Scientist: Which surface of our target, a DUF600 family protein from Gammaproteobacteria, does this 83-residue minibinder cover?

Target: MDMTIDDVYAGIGQQIADAISDDWSEAWLFVEFFEDAANFKGEYNSNSERKFFKVGYKAYKSFKKLYEITTEGESNRWNRAKFTLYPTGKFNINFEWDQDLADEIAANS

Starting binder: MTIEELAKELAEIAYKFIEKNPGPSIKKMKELYSEFKKAFPDIDISLKIAKQIYLLSGSENPEALLTLEEIAEIIKEILEDEQ

Folding the sequences together gives this model.
């Protein structure tokens, strides 16, 4: 049975939760997506302090799958995402097309 | 050479490259790939490895900077995935 988008979101959330070792109230994973690679910036709030976390290659594979599912038509392309997670397991995700990023990739291909 | 041994060798090259070339750069990614091919000309090393290292050199978060061991693990995972 094929992995669903909900399965992909759950996997991303688990990777974020696993990467944070202290108490936290809200976490964000900022993504720049290049189809065959990605750049990640992980941040979270702990005791009113903004801290950082790391993700690895499994996160790229998760976002690659997410990209394939969400862009099954040309109308939904994106090259930036923000995944927001709460300790309850609730999450939100936002997608964005950044033309400056797209132009930079094209100029250096 | 085992996958683990290759990953460690490539990670050492990448780590030294990142020290010399801080910050993300698509152009520098291609230069890193060239360093891999120079070191291991008889091994079919994918460009994807260098592209993922672009991720590593591009971190704006000080706490997200990767250690040599973290880079090696990422490379090992990519190599295993490509088998």
């Amino acid at each position: 049975m094929d992995m669903t988008i909900d399965d992909v979101y759950a996997g991303i959330g688990q990777q974020i939760a696993d990467a944070i070792s202290d108490d936290w109230s809200e976490a964000w994973l900022f993504v720049e997506f290049f189809e065959d690679a990605a750049n990640f910036k992980g941040e979270y709030n702990s005791n009113s302090e903004r801290k950082f976390f790391k993700v690895g290659y499994k996160a790229y594979k998760s976002f690659k799958k997410l990209y394939e599912i969400t862009t099954e038509g040309e109308s939904n392309r994106w090259n930036r995402a923000k995944f927001t997670l709460y300790p309850t397991g609730k999450f939100n995700i936002n997608f964005e097309w950044d033309q400056d990023l797209a132009d930079e990739i094209a100029a250096n291909s | 050479m085992t996958i683990e041994e290759l990953a460690k060798e490539l990670a050492e090259i990448a780590y030294k490259f990142i020290e010399k070339n801080p910050g993300p750069s698509i152009k520098k990614m291609k230069e890193l790939y060239s360093e891999f091919k120079k070191a291991f000309p008889d091994i079919d090393i994918s460009l994807k490895i260098a592209k993922q290292i672009y991720l590593l050199s591009g971190s704006e978060n000080p706490e997200a900077l990767l250690t040599l061991e973290e880079i090696a693990e990422i490379i090992k995972e990519i190599l295993e995935d490509e088998q």

Colleague: It covers strands, adjoining loops and two helical stretches, mixing aromatic and charged side chains. All structures and effects on binding here are computed, not measured.

Scientist: Each round changes the parent, the best binder so far. What about Y54M/I78W? Binder Y54 in helix 3 has no steady contact; I78 in helix 4 touches target Y57.

Colleague: The pair is predicted to destabilize the complex. No reliable pose emerges, so the cause is unclear.

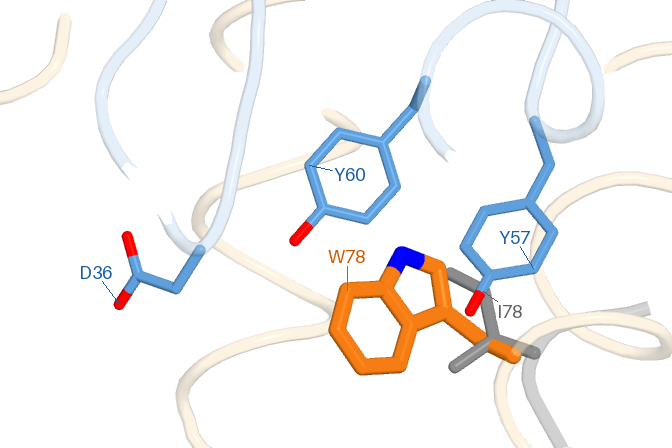
I78W near target D36, Y57 and Y60, with the old side chain gray, the new orange and target residues blue. Dashes in these pictures mark polar contacts in a single prediction; the description keeps to bonds found in a majority of the models.

Scientist: And K51W/E70W? These residues, in helices 3 and 4, form salt bridges with target D36 and K54 respectively.

Colleague: That is a far poorer predicted binder, with no dependable placement. Tryptophan cannot replace either charge pair, which may explain it.

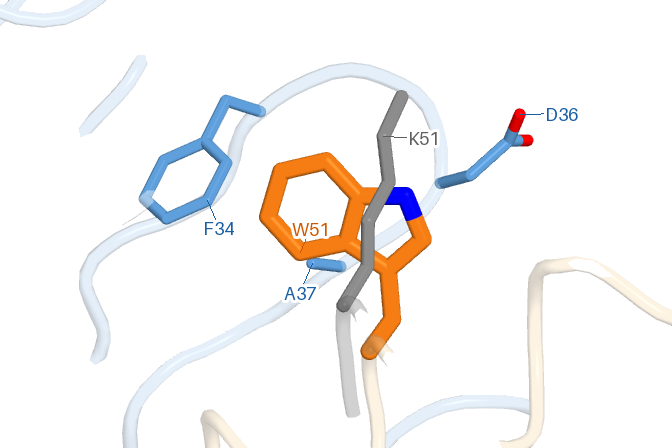
K51W beside target F34, D36 and A37.

Scientist: In Q52L/P62W, the helix 3 glutamine touches target A37, Y57 and Y60, while the loop proline lacks a steady partner.

Colleague: Strong destabilization is predicted, and the pose is uncertain. Lost polarity or an altered loop shape could contribute.

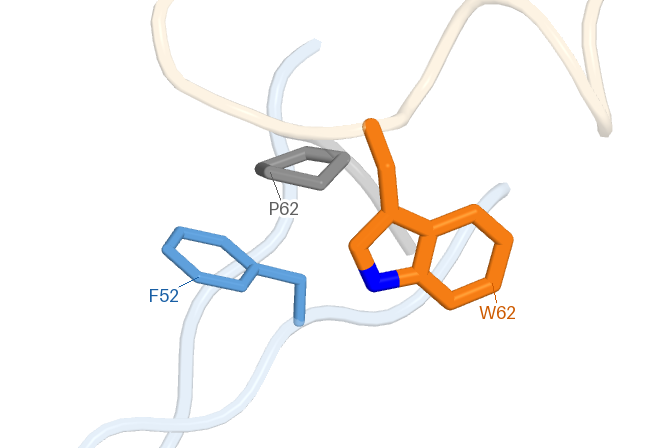
P62W near target F52.

Scientist: What of L55H/I78Y? The helix 3 leucine lies against target A38 and N39, the isoleucine against target Y57.

Colleague: It makes a much poorer predicted binder, without a trustworthy pose. Larger, more polar rings may fit badly here.

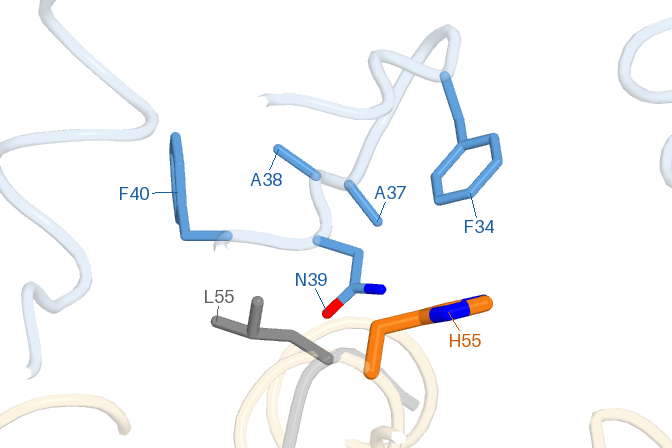
L55H among target F34, A37, A38, N39 and F40.

Scientist: And S46L/L66F? The helix 3 serine has no steady contact, and the loop leucine grazes target K54.

Colleague: This is predicted to stabilize the complex greatly and becomes the parent. Binder F66 rests on target K54, perhaps covering its hydrocarbon stem, while L46 stays unengaged. Binder Q52 gains a hydrogen bond to target D36's backbone, binder L56 meets target Y57, and binder L55 trades its packing on target A38 and N39 for a backbone hydrogen bond to N39. Neither change can be credited alone.

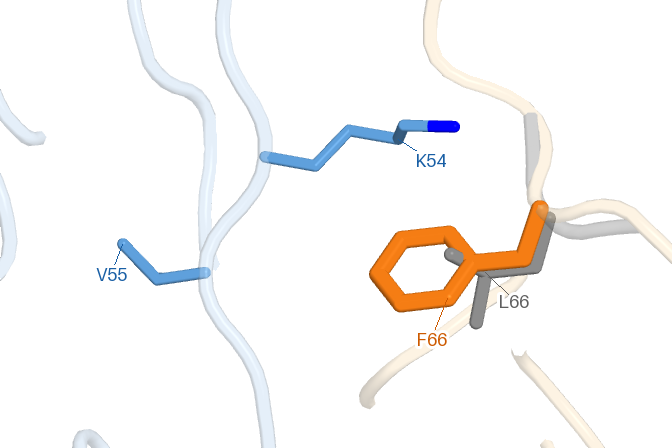
L66F beside target K54 and V55.

Scientist: How about E19K/L65E? The helix 1 glutamate lacks steady contacts; the loop leucine's backbone hydrogen-bonds to target K54.

Colleague: The result is a poorer predicted binder. That bond survives and binder Q52 gains packing, but binder E77 loses target Y57 and K58. The altered charges may shift the fit.

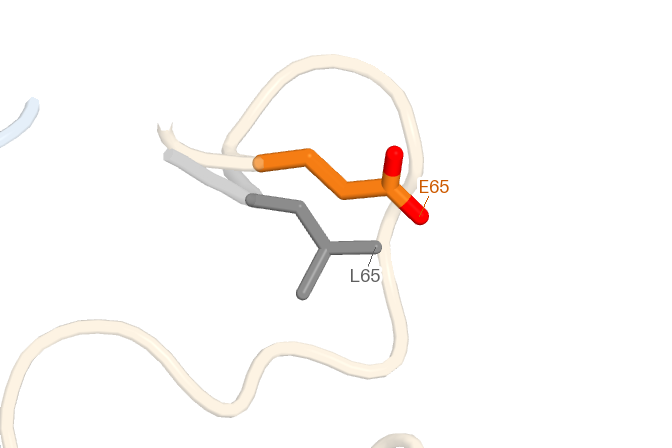
L65E, with no target residue close enough to draw.

Scientist: K30N/L65F replaces that same leucine, plus a helix 2 lysine that hydrogen-bonds to target N108's backbone.

Colleague: Together they are predicted to destabilize the complex sharply. Binder F65 keeps the backbone bond, but N30, probably too short, only brushes target N108. Binder L56 and E77 leave target Y57, though binder Q52 reaches it.

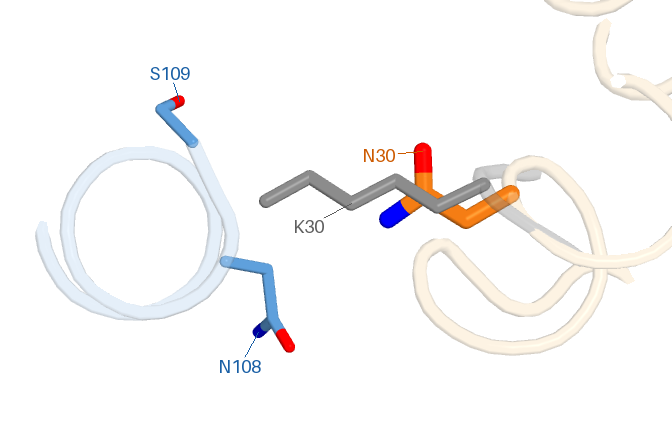
K30N near target N108 and S109.

Scientist: What about Q52M/L56H in helix 3? The glutamine bonds to target D36's backbone and touches A37; the leucine sits against target F40, G56 and Y57.

Colleague: A far poorer predicted binder results. The methionine contacts target A37, Y57 and Y60 but loses the hydrogen bond. The histidine swaps target Y57 for V55, bonding to its backbone. The new contacts apparently cannot replace the old.

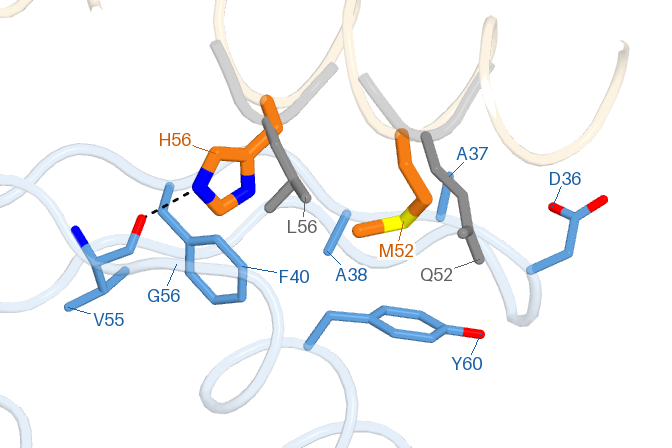
Q52M/L56H among target D36, A37, F40, V55, G56 and Y60.

Scientist: And K20E/P24I? The helix 1 lysine has no steady partner, and the loop proline skims target N39.

Colleague: The prediction is a greatly destabilized complex. Both positions engage as little as before, and binder Q52 adds target Y57, so contacts don't explain it.

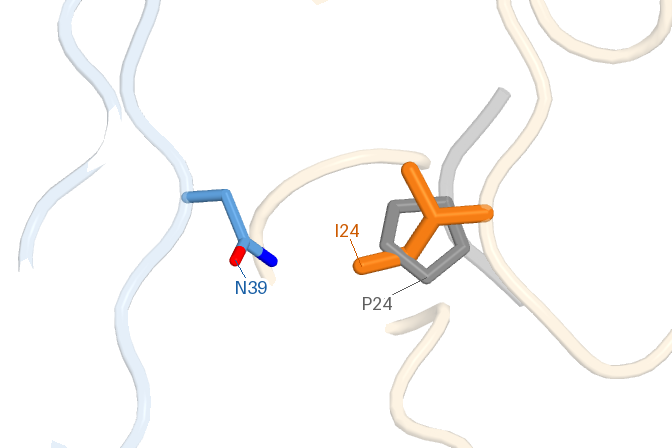
P24I near target N39.

Scientist: In Q52K/E77S, the glutamine engages target D36 and A37, while the helix 4 glutamate touches target Y57 and pairs with K58.

Colleague: That yields a much poorer predicted binder with no reliable pose. Removing an acid and adding a base may be unfavorable near the target's lysines.

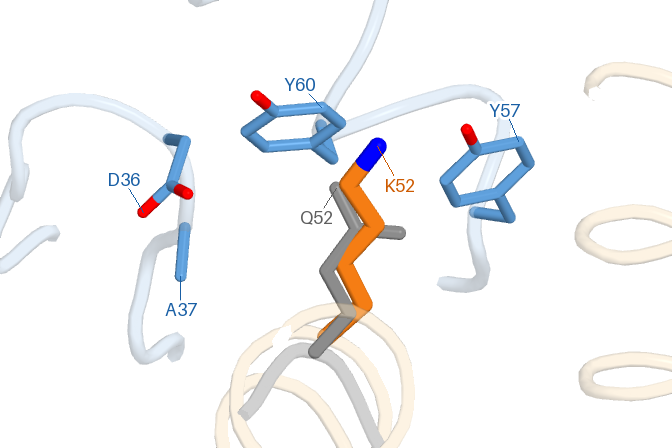
Q52K among target D36, A37, Y57 and Y60.

Scientist: What does K27Q/D81W do? The helix 2 lysine grazes target N108. The helix 4 aspartate touches and hydrogen-bonds to target Y57, and pairs with target K61.

Colleague: It is predicted to destabilize the complex severely, leaving the placement uncertain. Plausibly, tryptophan cannot reproduce the aspartate's polar interactions.

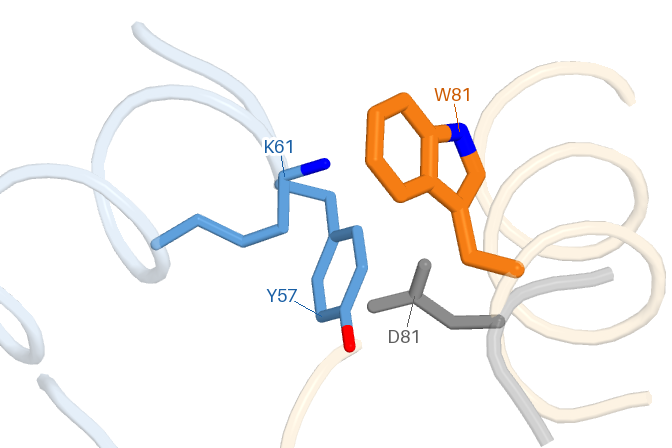
D81W beside target Y57 and K61.

Scientist: And the loop changes P24Q/N61L? The proline skims target N39; the asparagine rests on target F52.

Colleague: This round gives a far poorer predicted binder. The glutamine hydrogen-bonds to target N39 and the leucine retains target F52. Target Y57 gains binder Q52 but loses binder L56 and E77, which may outweigh the new bond.

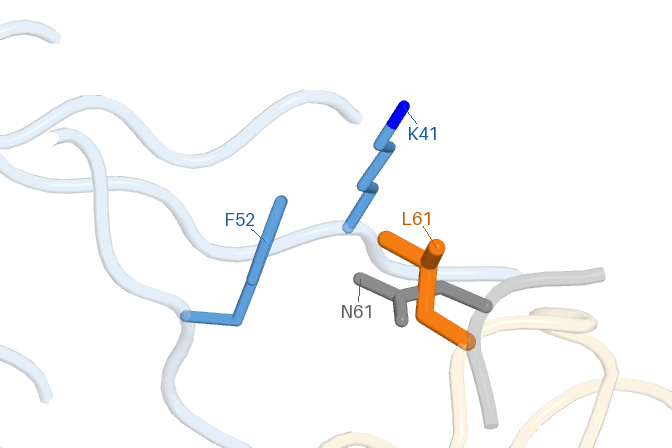
N61L near target K41 and F52.

Scientist: P24Y/K27N replaces residues in light contact with target N39 and N108 respectively.

Colleague: Destabilization is predicted. Neither replacement holds a steady contact, while binder Q52 and L55 gain packing. Every replacement of P24 accompanies a setback, so its rigidity might matter, though none isolates it.

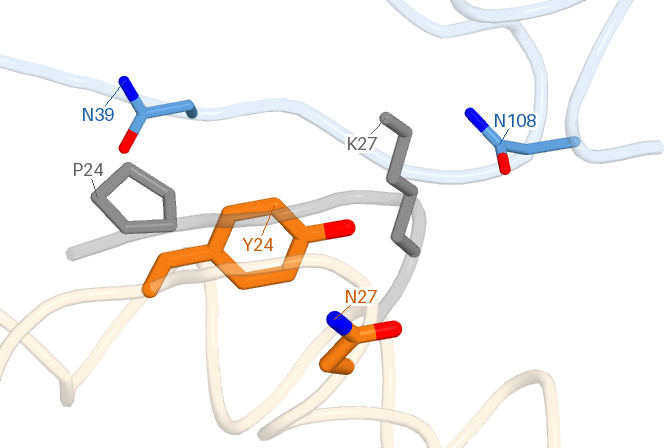
P24Y/K27N near target N39 and N108.

Scientist: What about L56I/D81Q? The leucine contacts target F40, G56 and Y57; the aspartate engages target Y57 and K61.

Colleague: It is a much poorer predicted binder. The isoleucine misses target Y57; the glutamine keeps it but loses the target K61 salt bridge. Binder E77's bridge goes too. Branching and charge may both matter.

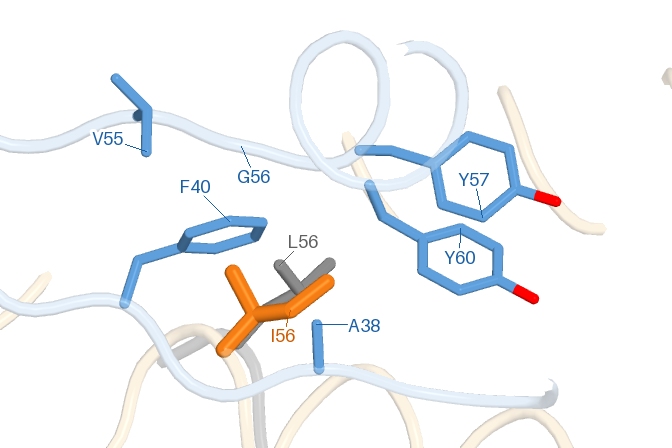
L56I among target A38, F40, V55, G56, Y57 and Y60.

Scientist: I26Y/D81L replaces that aspartate again, plus a helix 2 isoleucine nestled against target F34, E104, I105 and N108.

Colleague: These are predicted to destabilize the complex greatly. The tyrosine, perhaps too bulky, retains only target N108. The leucine touches target Y57 but makes neither polar interaction.

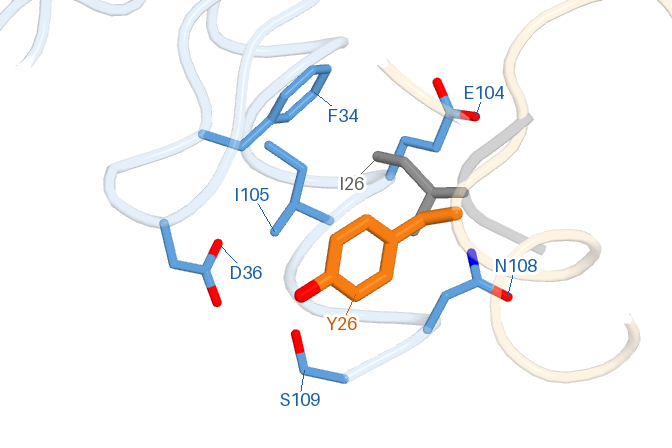
I26Y near target F34, E104, I105 and N108.

Scientist: And E60D/A64L, in the loop? The glutamate has no steady contact in this parent, and the alanine brushes target K54.

Colleague: That is a better predicted binder, and it becomes the parent. Binder D60 stays unengaged, while L64 lies against target K41 and F52, and binder N61 releases that ring. Added hydrophobic coverage is a plausible reason, although the changes aren't separated.

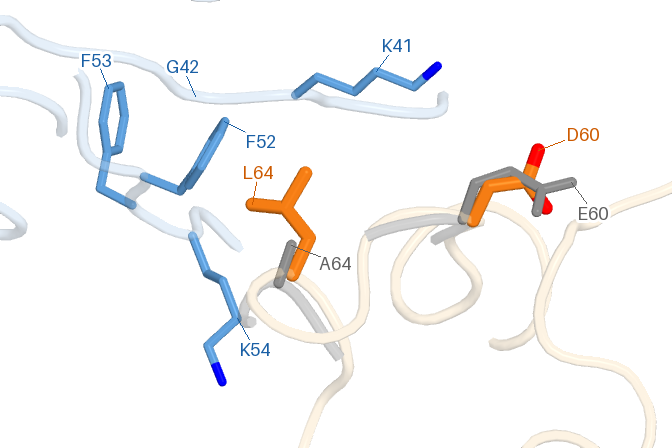
E60D/A64L near target K41, G42, F52, F53 and K54.

Scientist: How about L56M/F66W? The leucine touches target F40, G56 and Y57, the phenylalanine target K54.

Colleague: Strong destabilization is predicted. The tryptophan keeps target K54, but the methionine loses target G56. Binder K51, L64 and E77 also shed contacts, suggesting that the new shapes disturb the wider fit.

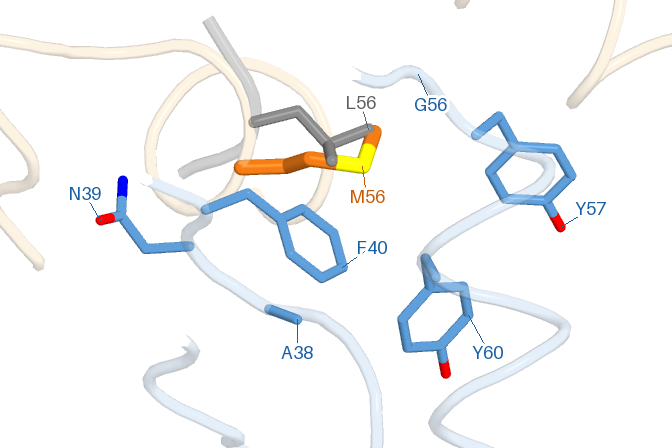
L56M among target A38, N39, F40, G56, Y57 and Y60.

Scientist: Which design comes out best?

Colleague: The one carrying S46L/E60D/A64L/L66F, a far better predicted binder than the start, with a confidently modelled interface: MTIEELAKELAEIAYKFIEKNPGPSIKKMKELYSEFKKAFPDIDILLKIAKQIYLLSGSDNPELLFTLEEIAEIIKEILEDEQ

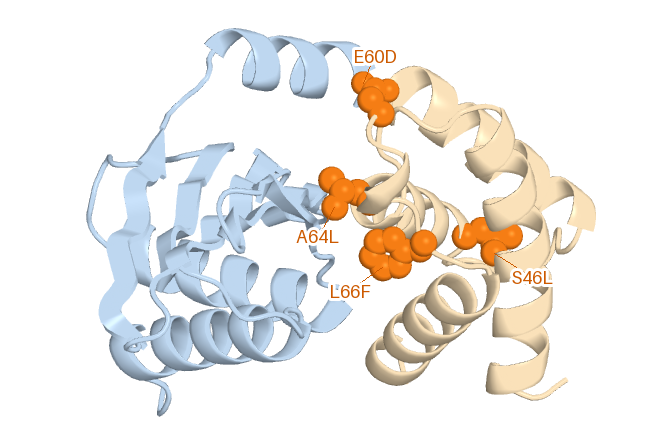
The final complex, with the target pale blue, the binder pale orange and side chains differing from the start as orange spheres.

Scientist: So what does this target want from a binder?

Colleague: The predictions favor hydrophobic loop residues: leucine at binder 64 against target K41 and F52, and phenylalanine at binder 66 against target K54. They also favor keeping aliphatic side chains, with binder I26 against target I105 and its neighbors, binder L55 against target F34 and A37, and binder L56 and I78 around target Y57.

Around these, they favor complementary charges: binder K51 with target D36, and binder E70, E77 and D81 with target K54, K58 and K61 respectively. Binder K30 and Q52 supply hydrogen bonds to the target's backbone.

They argue against removing those charges or hydrogen bonds, reshaping binder L56, replacing binder P24, or putting bulky rings at the helical contact positions. Since the changes come in pairs, each single-position preference remains an inference.